Mutating a nanobody against a UPF0033 domain protein

The starting design was a 124-residue nanobody that sat against the strands, loops and helix of a gammaproteobacterial UPF0033 domain-containing protein. All structures and binding effects described here were computed, not measured.

Target sequence: MKDKSLKIDVRKLPCPLPLLKMKQALNKAEEGDKIVVLATDPASQRDFRSFITQTNHLLTVKKVGNEFHFTVIKQS

Starting nanobody: QVQLVESGGSLVQPGGSLRLSCAASGRTSRIAVTGWFRQAPGKEREFVAAINFIDETTNYADSAKGRFTLSRDNTKNTVYLQMNSLKPDDTAVYYCAAARTAGEILLESDVDYWGQGTQVTVSS

Predicted structure:
């Protein structure tokens, strides 16, 4: 399966918009697709983890400057 | 679920080397990070090293840098911790740990699956 990559910019957006946009991208994604989400709201780490642990998807986060860069892998 | 089985713990002399293995089985596709913690007698469990499966980066505690190397054999769902230049202070039960989500570091509170532990004793 060929990976697809999508970048979603939600910097300067407050909760719950980063999570909602990530969910929308996941709904359209296919198995193995990579979704990169750029956020600045610190609450996004807790929000994304809380949601992802209820799914089969994978999540990692990296802090880049004052931003959080999440990578989500779609898995069913 | 996911089961983690450690192996390789042993008695070794100071300056010696050991390789620990952590074999994962079950629904391993949900694992984003695997790593190692250790707990010495009378101390709290502390982070040693972790490998992030999504970006393939590794992270080491300061006490492990330069002496321990974490590697992965994805075909066997196995993570290895190569420990060199062992010191008496490294004596501990070493636990394999896995989490379904990864941050910049692997926090104990984020661990979803633990192994039973393997004893490493460094003594002359």
């Amino acid at each position: 399966m060929k990976d697809k990559s999508l970048k979603i910019d939600v910097r300067k957006l407050p909760c719950p918009l980063p999570l909602l946009k990530m969910k929308q991208a996941l709904n359209k994604a296919e198995e193995g697709d990579k979704i990169v989400v750029l956020a600045t709201d610190p609450a996004s780490q807790r929000d994304f983890r809380s949601f992802i642990t209820q799914t089969n998807h994978l999540l990692t986060v990296k802090k880049v400057g004052n931003e959080f860069h999440f990578t989500v892998i779609k898995q069913s | 679920q996911v089961q983690l089985v450690e192996s390789g713990g042993s008695l070794v002399q100071p300056g010696g080397s050991l390789r620990l293995s952590c074999a994962a089985s079950g629904r391993t596709s949900r694992i984003a990070v695997t790593g190692w913690f250790r707990q010495a007698p009378g101390k709290e469990r502390e982070f040693v090293a972790a490998i992030n499966f999504i970006d393939e980066t590794t992270n080491y505690a300061d006490s492990a840098k330069g002496r321990f190397t974490l590697s992965r054999d994805n075909t066997k769902n196995t993570v290895y911790l190569q420990m060199n230049s062992l010191k008496p202070d490294d004596t501990a039960v070493y636990y394999c740990a896995a989490a379904r989500t990864a941050g910049e570091i692997l926090l104990e509170s984020d661990v979803d699956y633990w192994g039973q532990g393997t004893q490493v004793t460094v003594s002359s």

Numbering runs sequentially along each chain, without an antibody scheme. The binder's CDR1 reached target loop residues T55, N56 and Q75, and CDR2 lay on the strands around T60. CDR3 touched the helix at R49 and T53 and paired its backbone with L59 and V61. Each candidate was built on the best design so far, called the reference. Mutated residues are always the binder's, and their partners the target's.

The first candidate was R30L+R100I. R30 had hydrogen-bonded to N56 and the T55 backbone, and R100 to the backbone of T53 and T55. The pair was predicted to underperform the reference. No reliable pose emerged. Neither new side chain can donate hydrogen bonds, but their effects could not be separated.

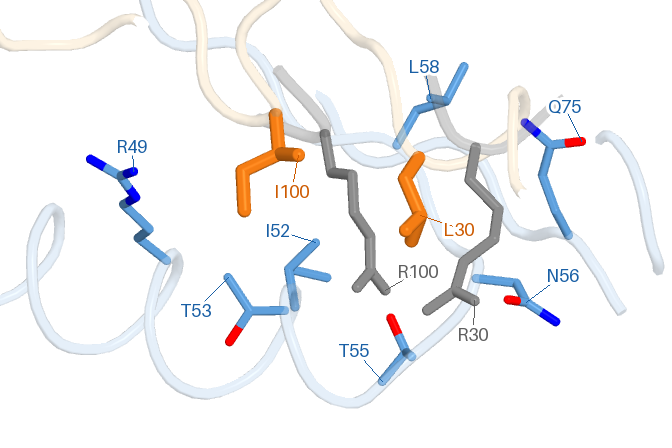
R30L+R100I near target T53, T55 and N56, with old side chains gray, new ones orange and target residues blue. Here and below, any dashes link polar atoms that lie close in one sampled model; some don't hold up in repeat predictions, and the text doesn't count them.

R100Y changed only the arginine that bonded to the T53 and T55 backbone. This complex was predicted to bind less tightly than the reference. Its pose was also uncertain. Tyrosine probably could not replace a flexible side chain that donates to several carbonyls at once.

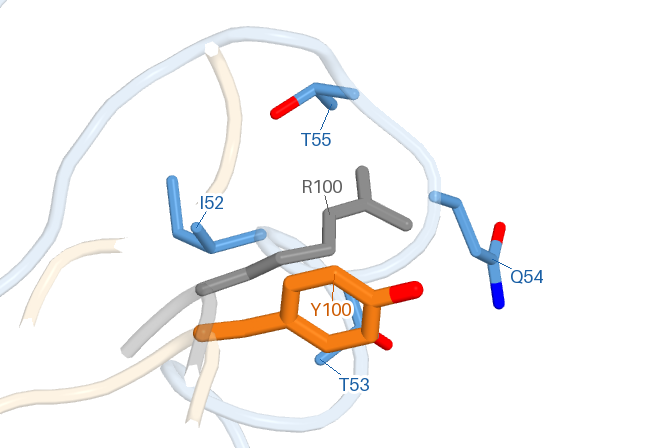
R100Y beside target I52, T53, Q54 and T55.

A32V+D110A altered an alanine that grazed L58 and L59 and an aspartate that formed a salt bridge with R49. Predicted association was about on par with the reference, which was kept. Without a dependable pose, the tie said little about the salt bridge's value.

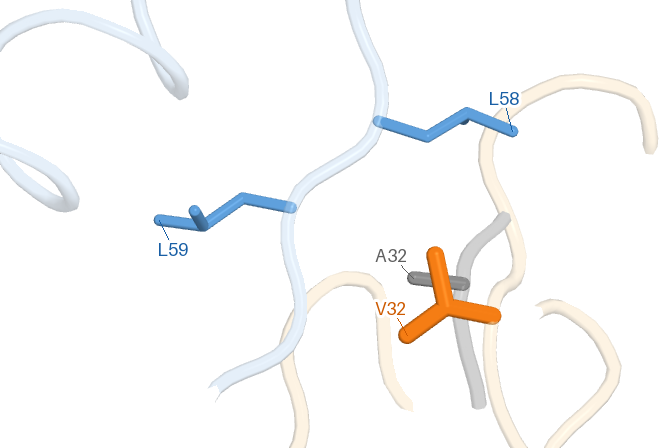
A32V beside target L58 and L59.

N52A+E104R replaced residues that hydrogen-bonded to T60 and the K63 backbone, respectively. Predicted binding deteriorated. The complex could not be placed with confidence. An arginine near target K62 and K63 might have been repelled, though N52A could also have contributed.

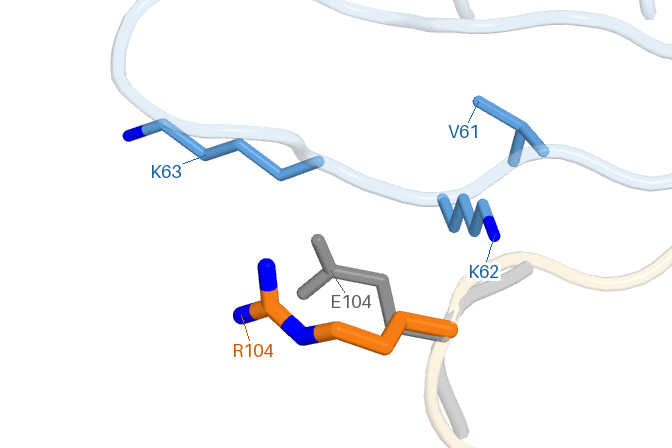
E104R near target V61, K62 and K63.

In I54V+T101I, the old isoleucine had rested on L58, L59, T60, T71 and I73, while the threonine had hydrogen-bonded to R49 and touched L59. The pair was predicted to outperform the reference by far, and replaced it. V54 kept T60, T71 and I73, and I101 nestled among R49, I52, T53 and L59. Binder R100 gained bonds to the I52 and H57 backbone, although S29 and N52 lost theirs to Q75 and T60. Better nonpolar packing between helix and strand was a plausible cause, but neither mutation was tested alone.

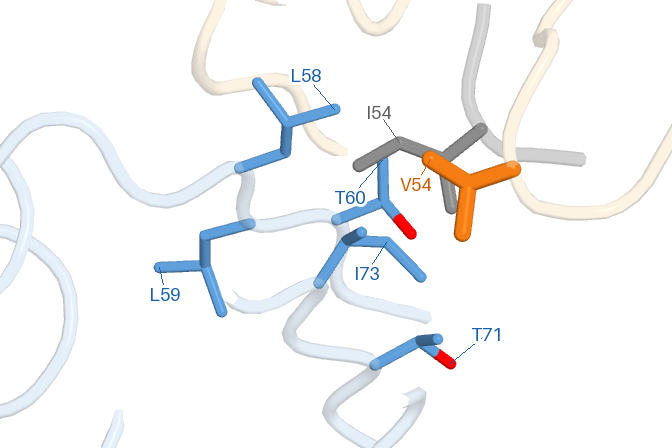
I54V against target L58, L59, T60, T71 and I73.

R30S shortened an arginine that now lay against N56 and hydrogen-bonded to it. The modelled complex bound less tightly than the reference. S30 only brushed L58 and Q75, suggesting that serine was too short to cover N56.

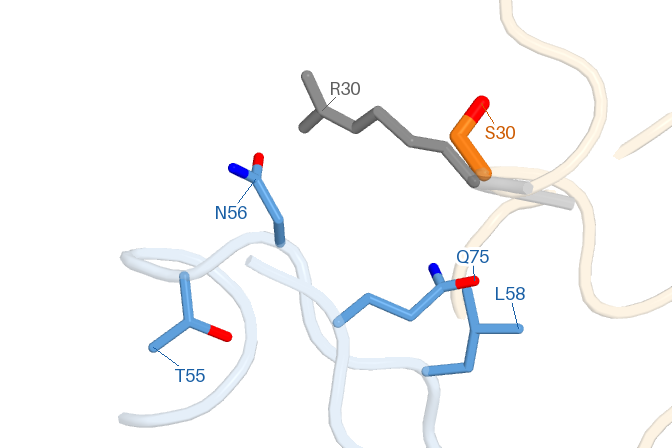
R30S near target T55, N56, L58 and Q75.

A32S+I101T put hydroxyl groups where A32 met L58 and where I101 met R49, I52, T53 and L59. Association was predicted to be strongly disfavored relative to the reference. Both new residues made only glancing contact, and binder R100 lost its bonds to I52 and H57. Polar groups probably suited these greasy surfaces poorly, though either mutation could have dominated.

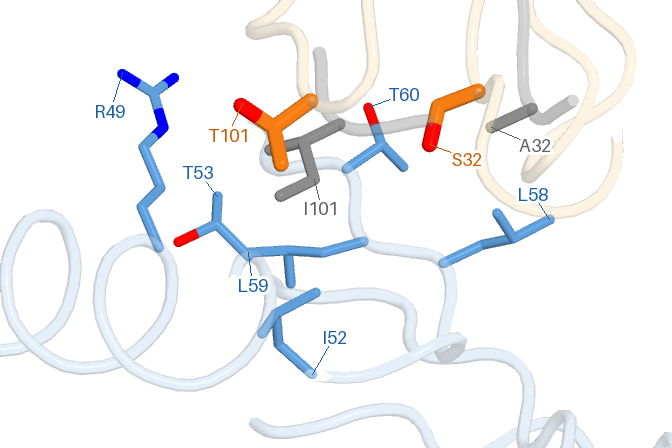
A32S+I101T near target R49, I52, T53, L58 and L59.

I101V trimmed one carbon from the isoleucine touching R49, I52, T53 and L59. Predicted binding was essentially unchanged, and the reference stayed. V101 held only R49 and L59, while binder S29 and N52 regained their hydrogen bonds. A smaller branched, nonpolar residue apparently sufficed.

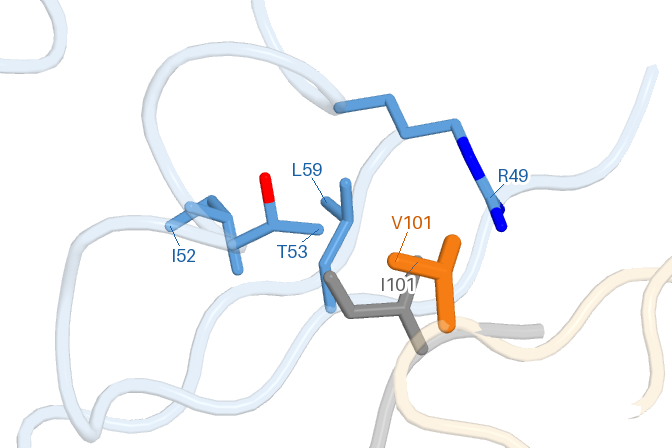
I101V among target R49, I52, T53 and L59.

R30L, this time alone, replaced the arginine bonded to N56. It was predicted to outperform the reference and was carried forward. L30 still lay against N56, and binder R27 gained a bond to the S76 backbone. Covering N56 seemed to matter more than bonding to it. This also cast suspicion on R100I in the first candidate, although the background had since changed.

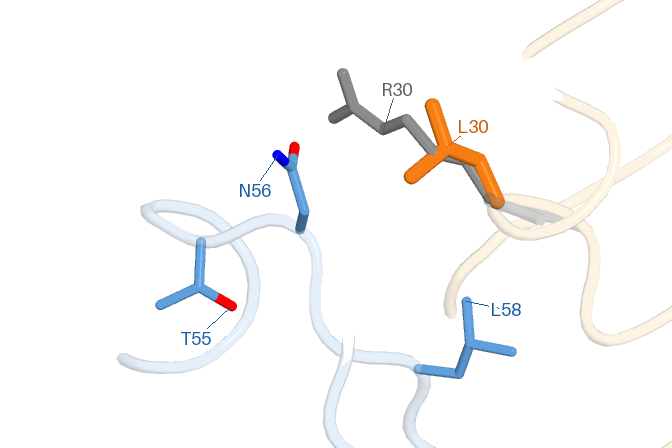
R30L beside target T55, N56 and L58.

A102S+D112L changed an alanine whose backbone paired with L59 and V61 and an aspartate with no lasting target contact. The complex was predicted to bind far more tightly and became the reference. S102 kept the pairing, L112 made no steady contact either, and binder R100 settled against N56 and H57. The contacts did not explain so large a gain or show which mutation supplied it.

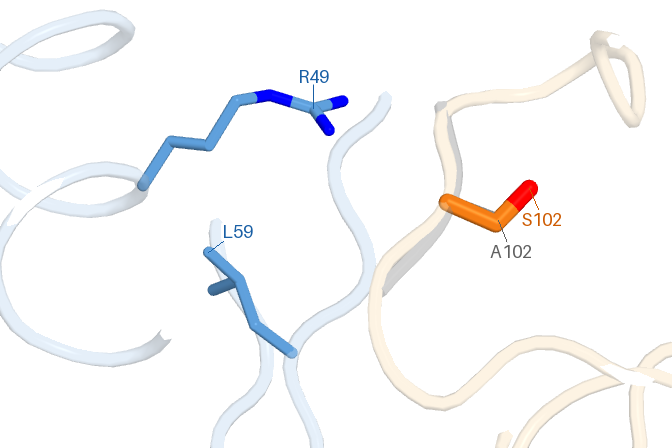
A102S near target R49 and L59.

A32Y enlarged the alanine resting on L58. Computed association was strongly disfavored relative to the reference. Y32 spread over L58, L59, T60 and I73, but binder V54 lost T60 and T71, and S29 lost its bond to Q75. The ring probably crowded CDR2 off its patch, so a wider footprint did not mean a better fit.

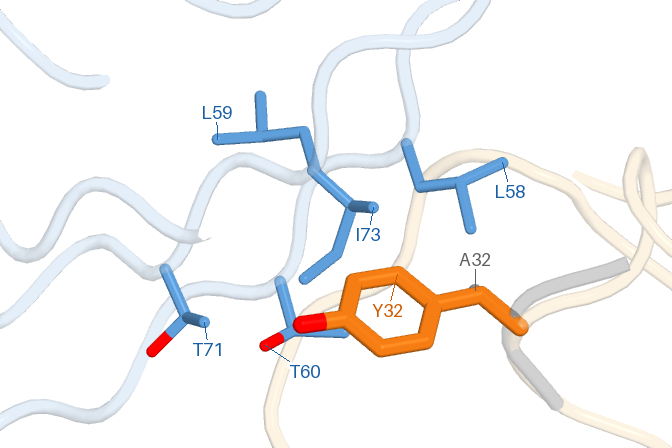
A32Y against target L58, L59, T60, T71 and I73.

I31L+I101P altered one isoleucine that skimmed L58 and another lodged among R49, I52, T53 and L59. Predicted binding deteriorated sharply. No trustworthy pose was found. Proline may have distorted the backbone beside the strand pairing at binder position 102, but its effect was not isolated.

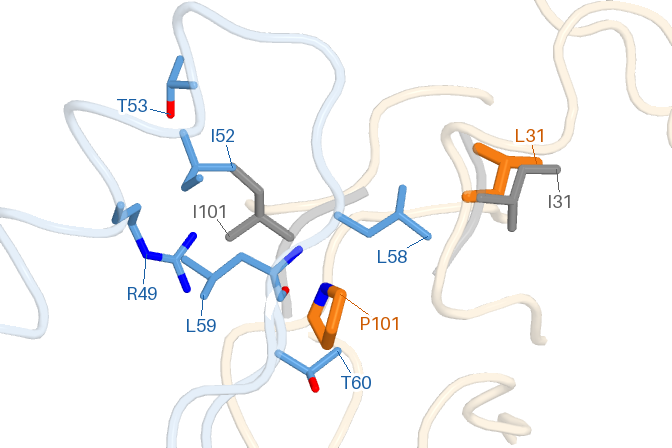
I31L+I101P overlaid on the reference pose, near target R49, I52, T53, L58 and L59.

L30I+I31D changed the leucine on N56 and the isoleucine at the edge of L58. The pair was predicted to fall far short of the reference. I30 left N56, D31 hardly met L58, and binder R27 and S29 lost their bonds to S76 and Q75. Branching nearer the backbone, or a charge beside L58, may have unsettled CDR1.

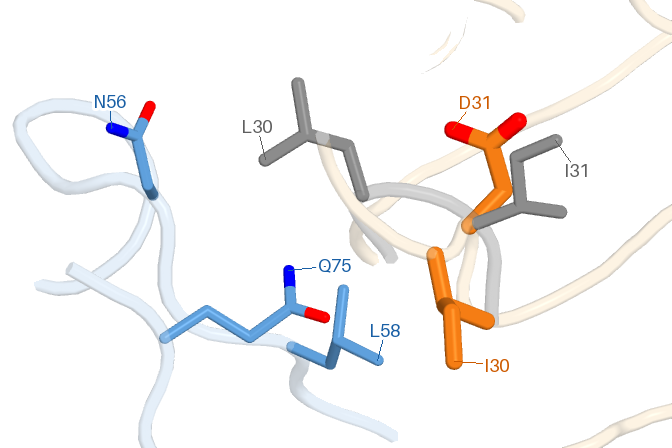
L30I+I31D near target N56, L58 and Q75.

S29L replaced a serine that bonded to Q75 through its backbone. The modelled complex bound about as tightly as the reference, which was retained. L29 lost the bond and only grazed L58 and Q75, suggesting that this contact contributed little.

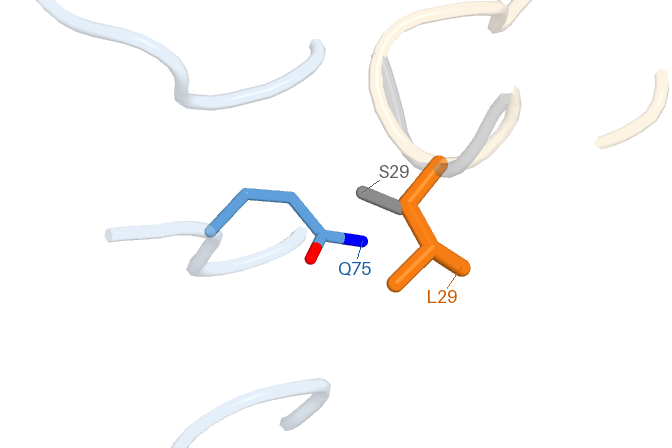
S29L beside target Q75.

V54G removed the side chain lying on T60, T71 and I73. Association was predicted to be heavily disfavored relative to the reference. G54 made no lasting contact, and binder E104 lost its hold on V61 and K62. Leaving the patch bare, perhaps along with glycine's flexibility, seemed to loosen the interface beyond CDR2.

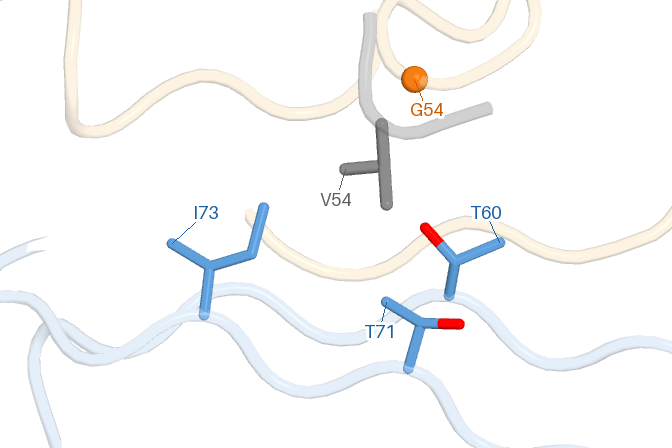
V54G over target T60, T71 and I73.

D110E lengthened the acid paired with R49. Predicted binding deteriorated. The salt bridge survived, and only the bond from binder S29 to Q75 was lost, so the contacts offered no clear explanation. The longer side chain may have been costlier to hold in place.

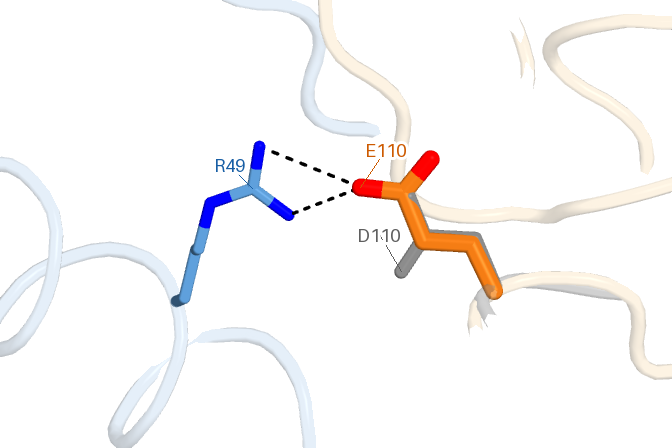
D110E facing target R49.

I101F put an aromatic ring in place of the isoleucine among R49, I52, T53 and L59. It was predicted to underperform the reference by a wide margin. F101 kept R49 and L59 but traded I52 and T53 for V61, and binder E104 lost its backbone pairing with V61. The ring was probably too bulky for the hollow beside the helix.

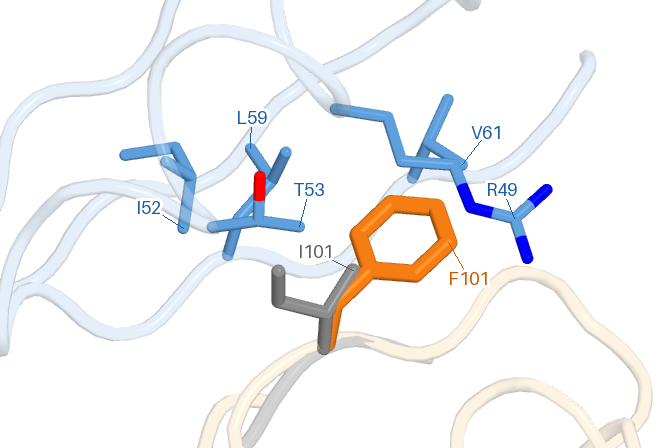
I101F among target R49, I52, T53, L59 and V61.

The best design overall carried R30L+I54V+T101I+A102S+D112L. It had a confidently modelled interface and was predicted to bind far better than the start.

Final nanobody: QVQLVESGGSLVQPGGSLRLSCAASGRTSLIAVTGWFRQAPGKEREFVAAINFVDETTNYADSAKGRFTLSRDNTKNTVYLQMNSLKPDDTAVYYCAAARISGEILLESDVLYWGQGTQVTVSS

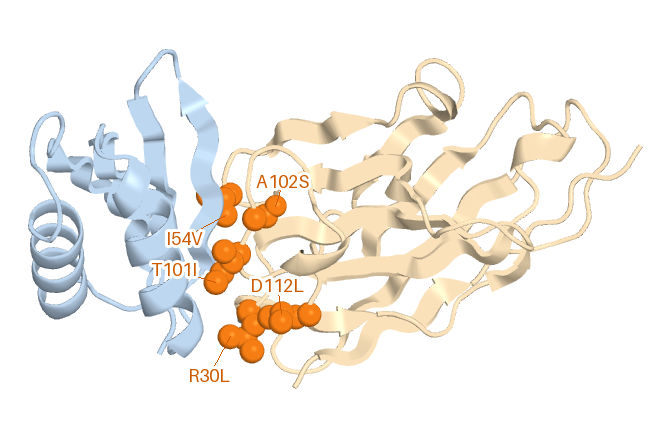
The final complex, with the target pale blue, the binder pale orange and the mutated side chains as orange spheres.

For this target, the predictions favored an interface centered on CDR3. Binder R100 donated hydrogen bonds to the target backbone at I52, T53, T55 and H57, while the backbone of binder residues 100, 102 and 104 paired with L59 and V61. Position 101 called for isoleucine or valine between the target's helix and L59, and position 110 for aspartate over glutamate opposite R49. Around this core, the models preferred valine at 54 on target T60, T71 and I73, alanine at 32 on L58, and leucine at 30 on N56. Position 29 was tolerant, and S102 and L112 were supported only as a pair.

The predictions argued against aromatic rings at binder positions 32, 100 and 101, glycine at 54 and serine at 30. Less certainly, since they were tested in pairs, they disfavored threonine or proline at 101, serine at 32, aspartate at 31 and arginine at 104.